The target is a transposase from Pseudomonadota, or possibly one domain of it: MGSTLHSLCAGAWDERQRRGRTWRGLARYAIDGSTLRTSDTPENRQHFGAQVYASGVVASYPQLRLLTLTALATHLVREAVFGEYGKSEMRYARDLLQAVPDHSLTVFDKGFLSADLLLQLQQAGTERHWLIPAKANSKWERLDPHPTDYRVRMKVSPQAREHNPTLPAYWEARAI

The starting binder is a minibinder of 63 residues: MSPGERKILSIKDALARQLGREVILLEIYPIKRKGKRRRQWFARYKVPPKKGKPLILDIIVDD

The predicted pose of the binder on its target:
């Protein structure tokens, strides 16, 4: 039972759209990461870096991280950021948040489950919601008995709060 | 035009805006990776040089 069908979304879901829901009035977006490959030259390796495997072996070609904010209705990239592979996707994702419009639902890959990122998205504007795949697991505390759409509370890691002291000790989401 | 092709063209435009430079789509073709249910697309972009060598960028996106 390690993998589940659960998704997490912002705890401030529009209550009027609860149950049997459609996301009416919310433009849908996705934030995704991709890898660009480039020519293997000493200059590119130094400038962009390359993946280093656990064995210490460096990948055979330089890579860049590309993160995109894509409008799902059209499949058009609204905003993109890219840079050296050594920076995490999370750092690039923060650069995209200001481009997320109000009255939207942004779908994230499971690797973006971060209180810092997702609360910042919520706080960056009006009605900026998110949806992210997640496992049901012991890291969240179930707050109500609803069988398929319930609130959860999650602890913000000490490391995250040390990095960003303005983060709360706990944050809430909905499990659906 | 397929969703993957739209994404590749939209990425080209986004890259050009971020770089402040022309980005040329050199190659685009569909591929099928083992174990994937959706068609994928390969794209190769060229950023012409101001000085020195052009930058070549390759990407694979889902349809």
């Amino acid at each position: 039972m390690g993998s589940t069908l659960h998704s997490l979304c912002a705890g401030a879901w529009d209550e009027r759209q609860r149950r049997g829901r459609t996301w009416r009035g919310l433009a849908r977006y996705a934030i995704d990461g991709s890898t660009l490959r480039t020519s293997d030259t000493p200059e590119n390796r130094q400038h962009f870096g390359a993946q280093v495997y656990a064995s210490g072996v460096v990948a055979s070609y330089p890579q860049l991280r590309l993160l995109t904010l894509t409008a799902l209705a059209t499949h058009l990239v609204r905003e993109a950021v890219f840079g050296e592979y050594g920076k995490s996707e999370m750092r690039y994702a923060r650069d995209l948040l200001q481009a997320v419009p109000d009255h939207s639902l942004t779908v994230f890959d499971k690797g973006f489950l971060s209180a810092d990122l997702l609360l910042q998205l919520q706080q960056a504007g009006t009605e900026r919601h998110w949806l992210i795949p997640a496992k049901a697991n012991s890291k969240w505390e179930r707050l109500d008995p609803h069988p398929t759409d319930y609130r959860v509370r999650m602890k913000v890691s000490p490391q995250a709060r040390e990095h960003n002291p303005t983060l709360p000790a706990y944050w809430e989401a909905r499990a659906i | 035009m397929s969703p993957g092709e739209r994404k590749i063209l939209s990425i080209k435009d986004a890259l050009a805006r971020q770089l402040g430079r022309e980005v040329i789509l050199l190659e685009i073709y569909p591929i099928k990776r083992k174990g994937k249910r959706r068609r994928q697309w390969f794209a190769r972009y060229k950023v012409p040089p101001k000085k020195g060598k052009p930058l070549i960028l390759d990407i694979i996106v889902d349809d």

The site is built mostly from the target's strands, around D32 to S39 and L66 to F82. The binder's first helix lies along target H75 to F82, with P3 and R6 at H75, S10 at L76 and V77, and L15, Q18 and L19 at F82. The binder's third strand runs beside target L36 to T38 and forms backbone hydrogen bonds there. All structures and outcomes here are computed predictions, not experimental measurements. Each round edits the template, meaning the best design so far.

Problem. What does Y45L do in the binder's second strand?

Solution. It ranks lower. Neither tyrosine nor leucine keeps steady contact with the target, and binder R6 and I11 actually gain contacts with target L76 and V77. The interface does not explain the loss; the tyrosine may support the binder's own fold.

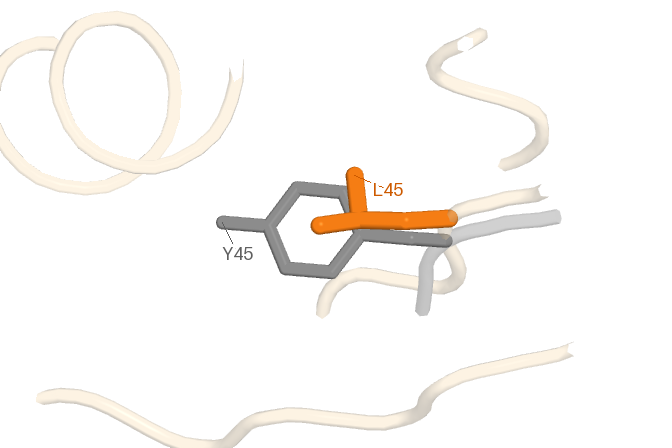
Y45L, with the old side chain gray and the new one orange; target residues, blue in these close-ups, are too distant to appear here. In every panel, a dashed line is a polar contact in that particular model; the text follows the consensus of the predictions, so the two can differ.

Problem. How does K7M fare in the first helix?

Solution. The ranking hardly moves, and the template stays. Lysine only grazes target H75 and V77, and methionine does likewise while also brushing T70. A long, uncharged side chain seems an adequate substitute here.

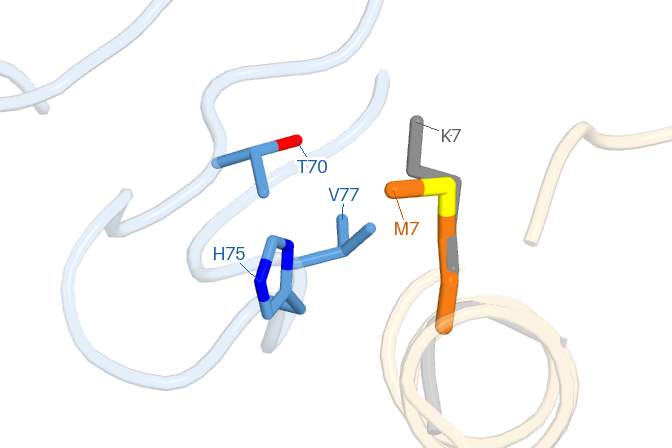
K7M beside target T70, H75 and V77.

Problem. What follows from R6K/S10N/L55N, which alters both helix and strand?

Solution. The calculation strongly disfavors it. In the template, R6 rests against target H75, L55 meets F48, and S10 nestles against L76 and V77 while hydrogen bonding to the V77 backbone. The variant cannot be placed reliably on the target, so its contacts are unknown, and this round alone cannot divide the blame.

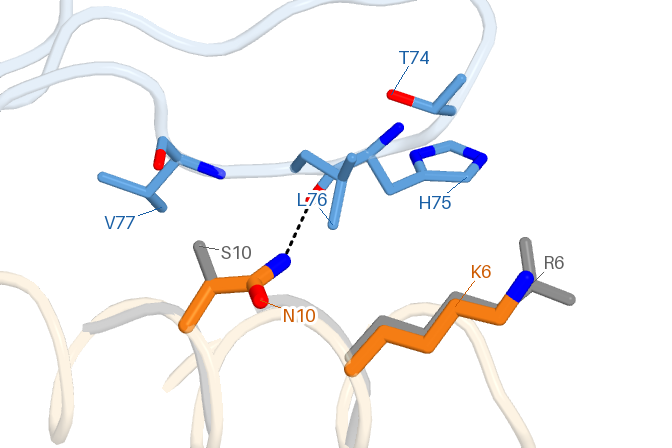
S10N and R6K with target T74, H75, L76 and V77.

Problem. And S10N by itself?

Solution. It is predicted to impair binding, and again the binder's placement is uncertain. Asparagine can form hydrogen bonds, but it is bulkier than serine and holds its polar atoms farther out. The likely lesson is that serine's short reach suits the close approach to the backbone of target V77.

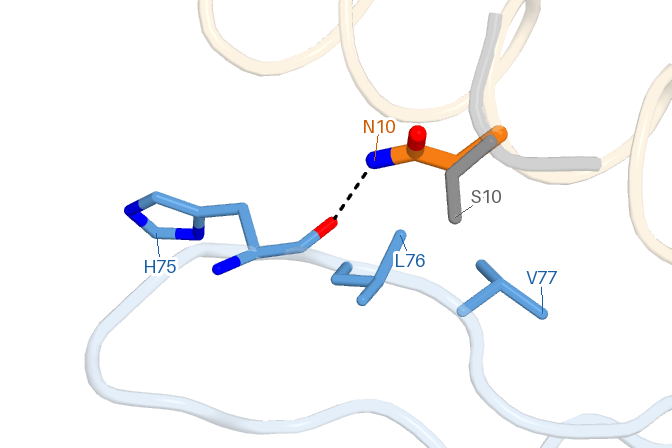
S10N next to target H75, L76 and V77.

Problem. Where does S10T/A14S/L15A land?

Solution. It comes out behind in the prediction, with no dependable binding geometry. Threonine keeps the hydroxyl of S10 but adds a branch near target V77. Serine puts a polar group where A14 skims V77 and A80, and alanine removes most of the side chain with which L15 meets F82. Any of these could contribute.

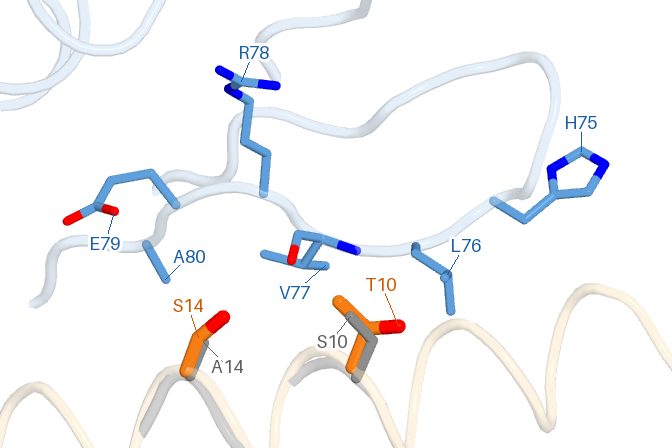
S10T and A14S, laid onto the template's pose, with target H75 through A80.

Problem. What happens with the aromatic set S10F/L55F/D58F?

Solution. It ranks far lower and has no trustworthy pose. L55 had touched target F48, and D58 had paired with the R37 backbone. Phenylalanine at position 10 has no hydroxyl for V77 and needs much more room than serine. That makes it a plausible culprit, consistent with every other replacement of S10, though it is not isolated here.

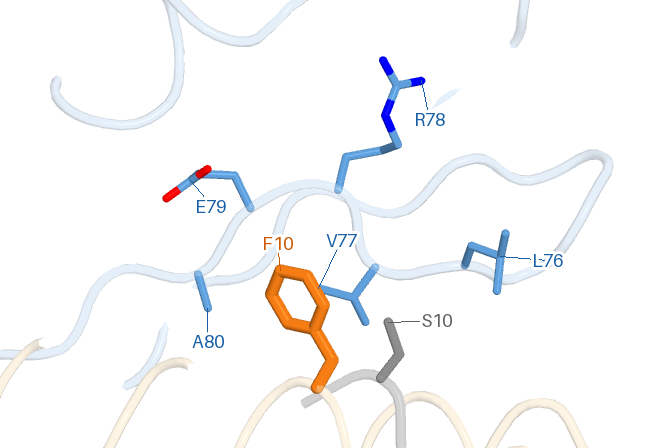
S10F against target L76 through A80.

Problem. What is the effect of D58E in the third strand?

Solution. It is predicted to improve binding, and E58 enters the template. Both acids make the same backbone-to-backbone hydrogen bond with target R37. Glutamate is generally more comfortable in a strand than aspartate, which might help. Binder R6 and I11 gain contacts with target L76 and V77, but they did so with Y45L too, so the contacts leave the gain unexplained.

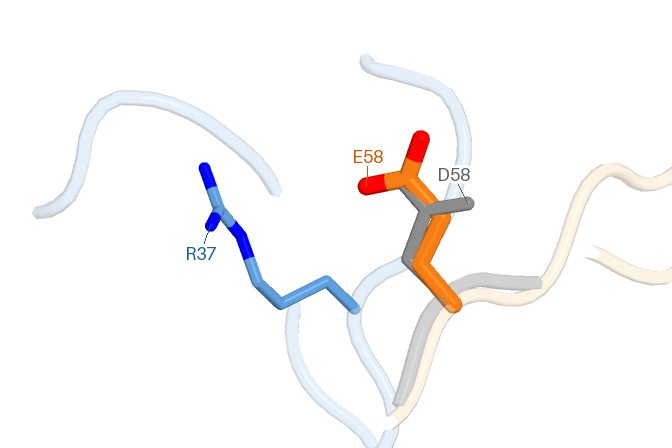
D58E alongside target R37.

Problem. How is K7S received?

Solution. The calculation disfavors it. Serine, like lysine, makes only glancing contact with target H75 and V77, while binder R17 loses the hydrogen bond it makes to the R78 backbone in this template. Since methionine was tolerated, length or helix preference probably matters more than charge at position 7.

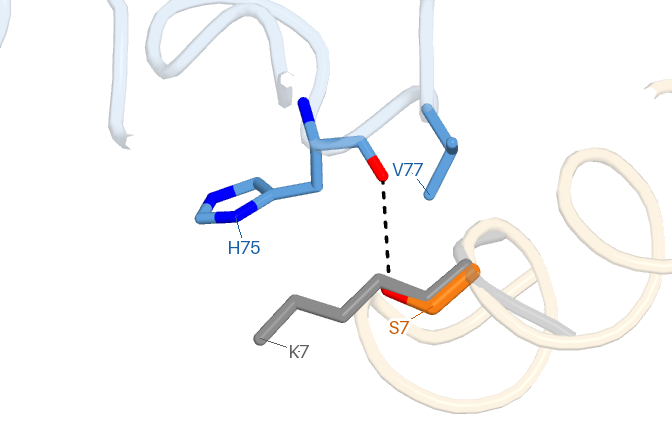
K7S near target H75 and V77.

Problem. What comes of R17D/Q18Y/L55F?

Solution. It ranks about level, so the template is kept. Aspartate gives up R17's bond to the backbone of target R78. Tyrosine loses Q18's bond to the F82 backbone but lies against L64 and F82, and F55 reaches F48.

Elsewhere, binder K7 forms a salt bridge with target D32, A14 meets F82 and Y45 meets L36, while R6, I11 and L19 each lose contact with a target neighbor. Gains and losses appear to cancel.

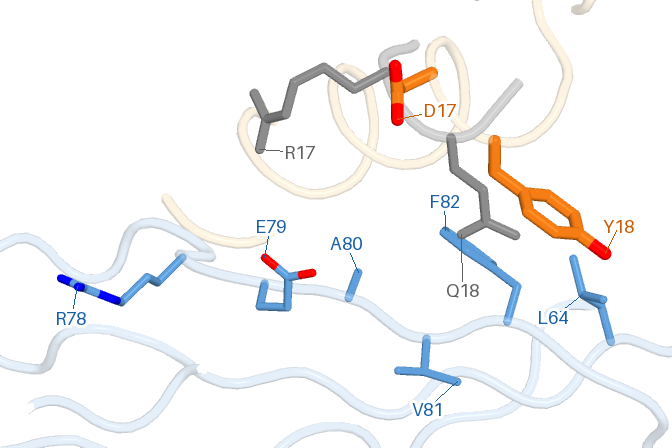
Q18Y and R17D with target L64 and R78 through F82.

Problem. Does L19V change anything?

Solution. Predicted binding is essentially unchanged, and the edit is not kept. Valine touches target F82 as leucine does, and binder L57 picks up L64. Either aliphatic side chain seems able to cover this part of the ring.

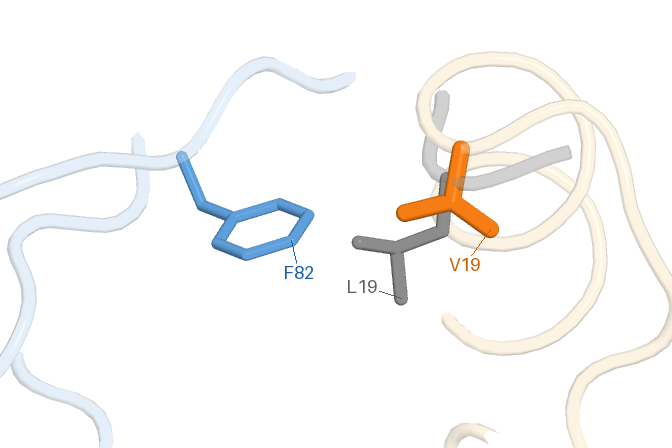
L19V beside target F82.

Problem. What about I56N, which puts a polar side chain in the third strand?

Solution. The calculation shows no real preference, and I56 stays. Both residues hydrogen bond to target T38 through their own backbone. An interaction made by the main chain can survive a large change in side-chain chemistry.

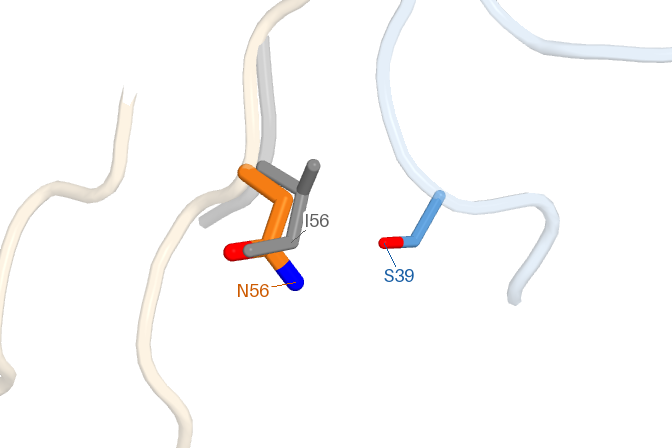
I56N near target S39.

Problem. How does R6I/L57F compare with the template?

Solution. It comes out about even and is set aside. Isoleucine retains R6's contacts with target H75 and L76 but loses its hydrogen bond to the T74 backbone. F57 settles against L36, T38, F48 and L64, where leucine made only light contact. The effects may offset each other, or both may be small.

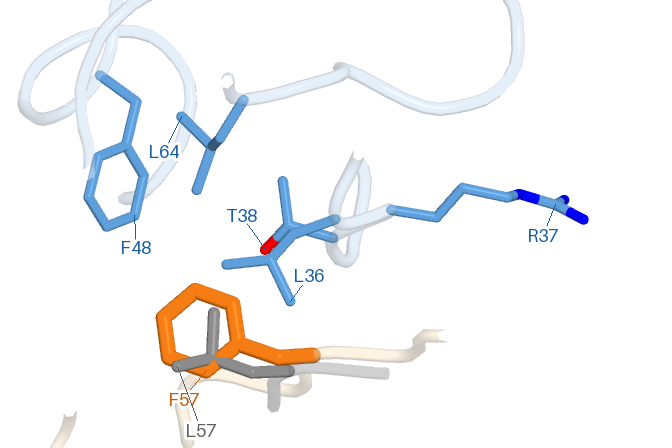
L57F among target L36, R37, T38, F48 and L64.

Problem. What does the conservative pair K7R/I11L do?

Solution. It is predicted to boost binding, and both edits join the template. Where lysine only grazed the surface, R7 lies against target T70, H75 and V77, and its backbone hydrogen bonds to that of H75. L11 keeps isoleucine's contacts with L66 and V77. The visible change is at position 7, but leucine also suits a helix better than isoleucine, so neither edit can claim the gain alone.

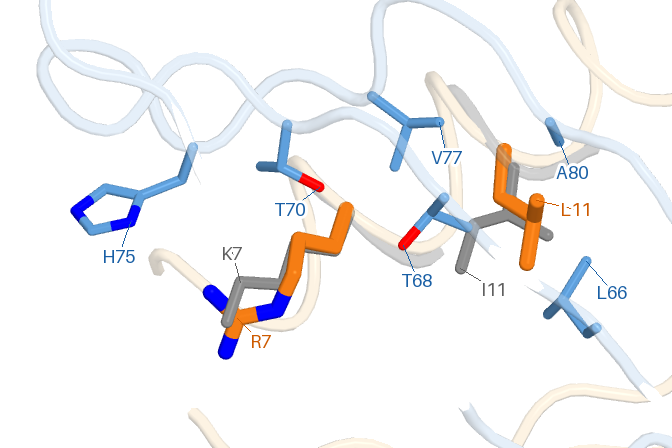
I11L and K7R with target L66, T68, T70, H75, V77 and A80.

Problem. What does R6K do on its own?

Solution. The ranking is much the same, and R6 remains. Lysine stays against target H75 and L76 without the hydrogen bond to the T74 backbone, so that bond looks dispensable. This also suggests that R6K was not the main trouble in R6K/S10N/L55N, although the template has since changed.

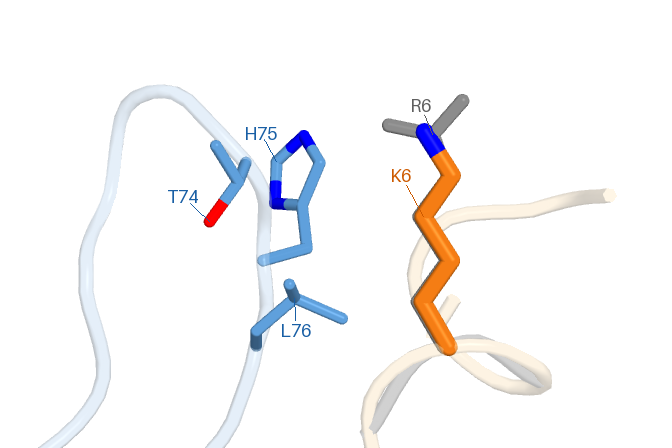
R6K by target T74, H75 and L76.

Problem. How does A14V/Q18K/D62P turn out?

Solution. It comes out ahead in the prediction and becomes the template. V14 extends alanine's contact with target E79 to V77 and A80. Q18 had rested on V81, whereas K18 lies along E79 and F82, forms a salt bridge with E79 and hydrogen bonds to the A80 backbone. Position 62 has no lasting target contact before or after.

Binder R7 loosens from V77 and L11 from L66. Fuller packing and charge pairing plausibly outweigh those losses, though the edits are not separated.

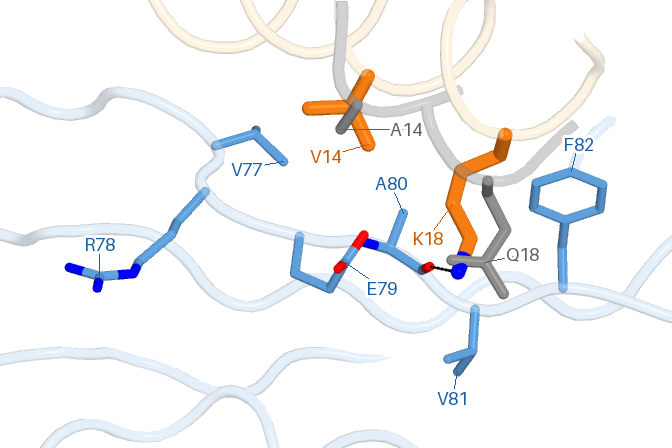
Q18K and A14V along target V77 through F82.

Problem. What is the result of P3M/R7A/L55F?

Solution. It is predicted to diminish binding. M3 touches target H75 as proline did, A7 preserves the backbone bond to H75, and F55 makes firmer contact than leucine, meeting N44 and F48. The contacts offer no clear cause. Shortening position 7 would echo K7S, but that is only an inference.

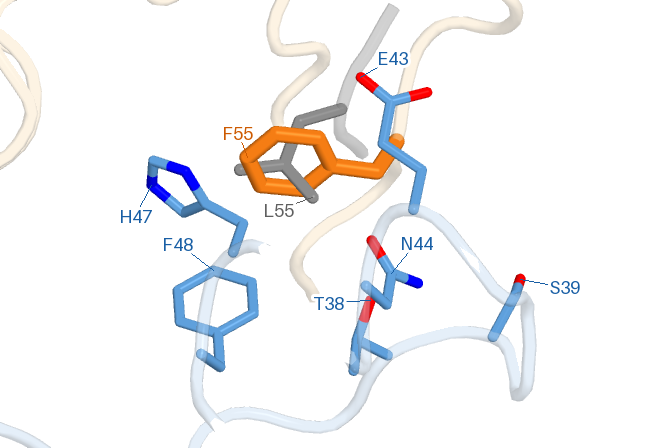
L55F with target T38, S39, E43, N44, H47 and F48.

Problem. Where does K18F/E58S stand?

Solution. It falls far behind in the prediction. F18 still meets target F82 but loses the salt bridge with E79 and the hydrogen bond to the A80 backbone. S58 keeps the backbone pairing with R37, and binder L11 regains L66. The lost polar contacts are the likeliest cause, though serine may share responsibility.

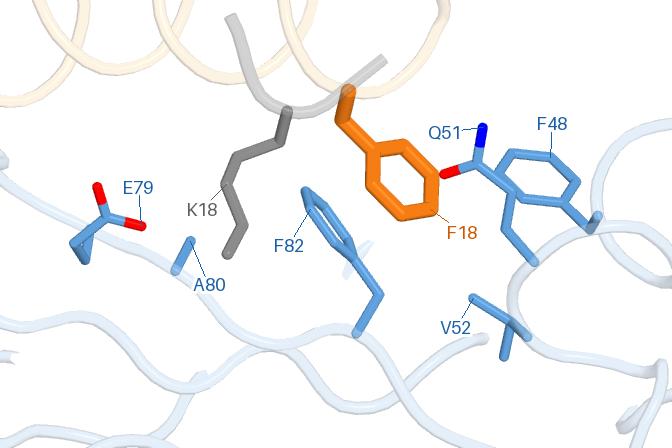
K18F with target F48, Q51, V52, E79, A80 and F82.

Problem. What happens when E58D restores the original residue?

Solution. It ranks about the same, and E58 is retained. The backbone bond to target R37 persists, and binder L55 gains contact with F48. The earlier advantage of glutamate therefore seems to depend on the rest of the design.

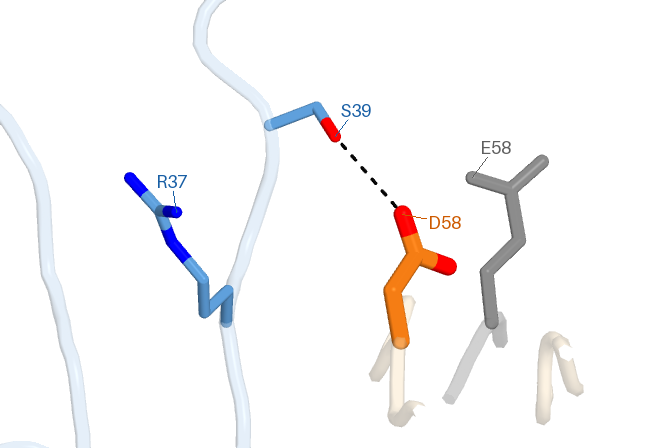
E58D near target R37 and S39.

Problem. What does K18W do as a single edit?

Solution. It is heavily disfavored by the calculation. Tryptophan touches target F82 but loses lysine's links to E79 and A80. Binder V14 also loses E79, R17 its bond to R78, and L19 its contact with F82. New contacts of L11 with L66 and I59 with S34 do not compensate.

Tyrosine was tolerated in place of glutamine, among other edits, so the cost probably reflects giving up lysine's interactions, perhaps compounded by the ring's bulk.

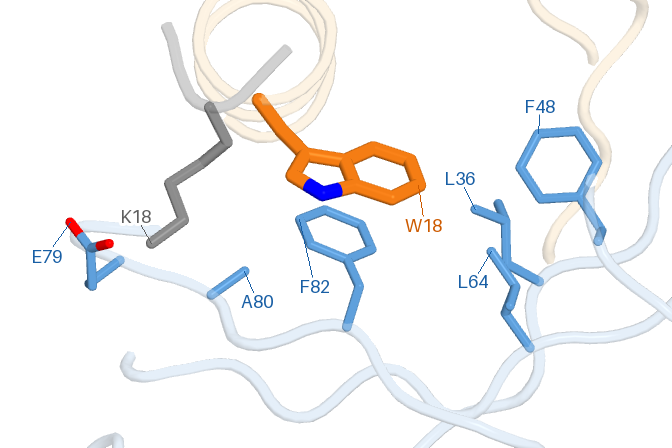
K18W with target L36, F48, L64, E79, A80 and F82.

The best design overall carries K7R/I11L/A14V/Q18K/D58E/D62P. It ranks far higher than the start, and its interface is predicted with confidence: MSPGERRILSLKDVLARKLGREVILLEIYPIKRKGKRRRQWFARYKVPPKKGKPLILEIIVPD

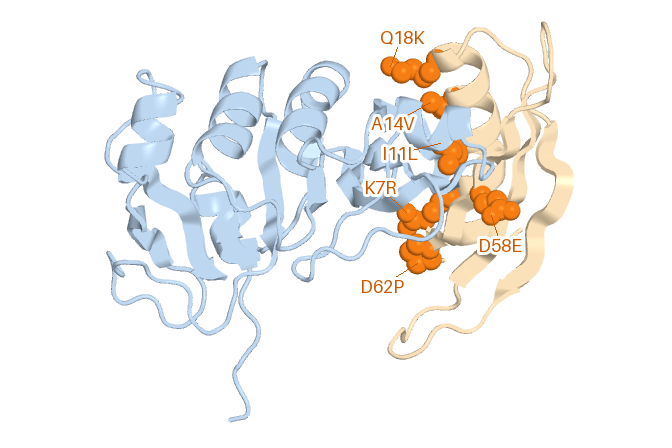
The final complex, with the target pale blue, the binder pale orange and the side chains that differ from the start as orange spheres.

The predictions favor a binder helix that follows target H75 to F82 closely. At the H75 end, they favor a long side chain at binder position 7, with arginine in the best design, while position 6 accepts lysine as well as arginine. In the middle, they favor serine at position 10, small and able to hydrogen bond to the V77 backbone, with nonpolar L11 and V14 around it. At the far end, they favor lysine at position 18 for target E79 and the A80 backbone, joined by R17, which bonds to the R78 backbone and also pairs with E79. Aliphatic residues at 15 and 19 cover F82.

The binder's third strand holds the other side, largely through the backbones of positions 56 and 58, which in the final model pair with target S39 and R37, while I59 rests on L36. Position 56 tolerates a polar residue, and either acid serves at 58 in the final setting.

The calculations argue against enlarging S10, shortening position 7, exchanging K18 for an aromatic ring, and replacing Y45 with leucine. Extra aromatic contact from positions 55 or 57 brings no predicted gain in the combinations tried.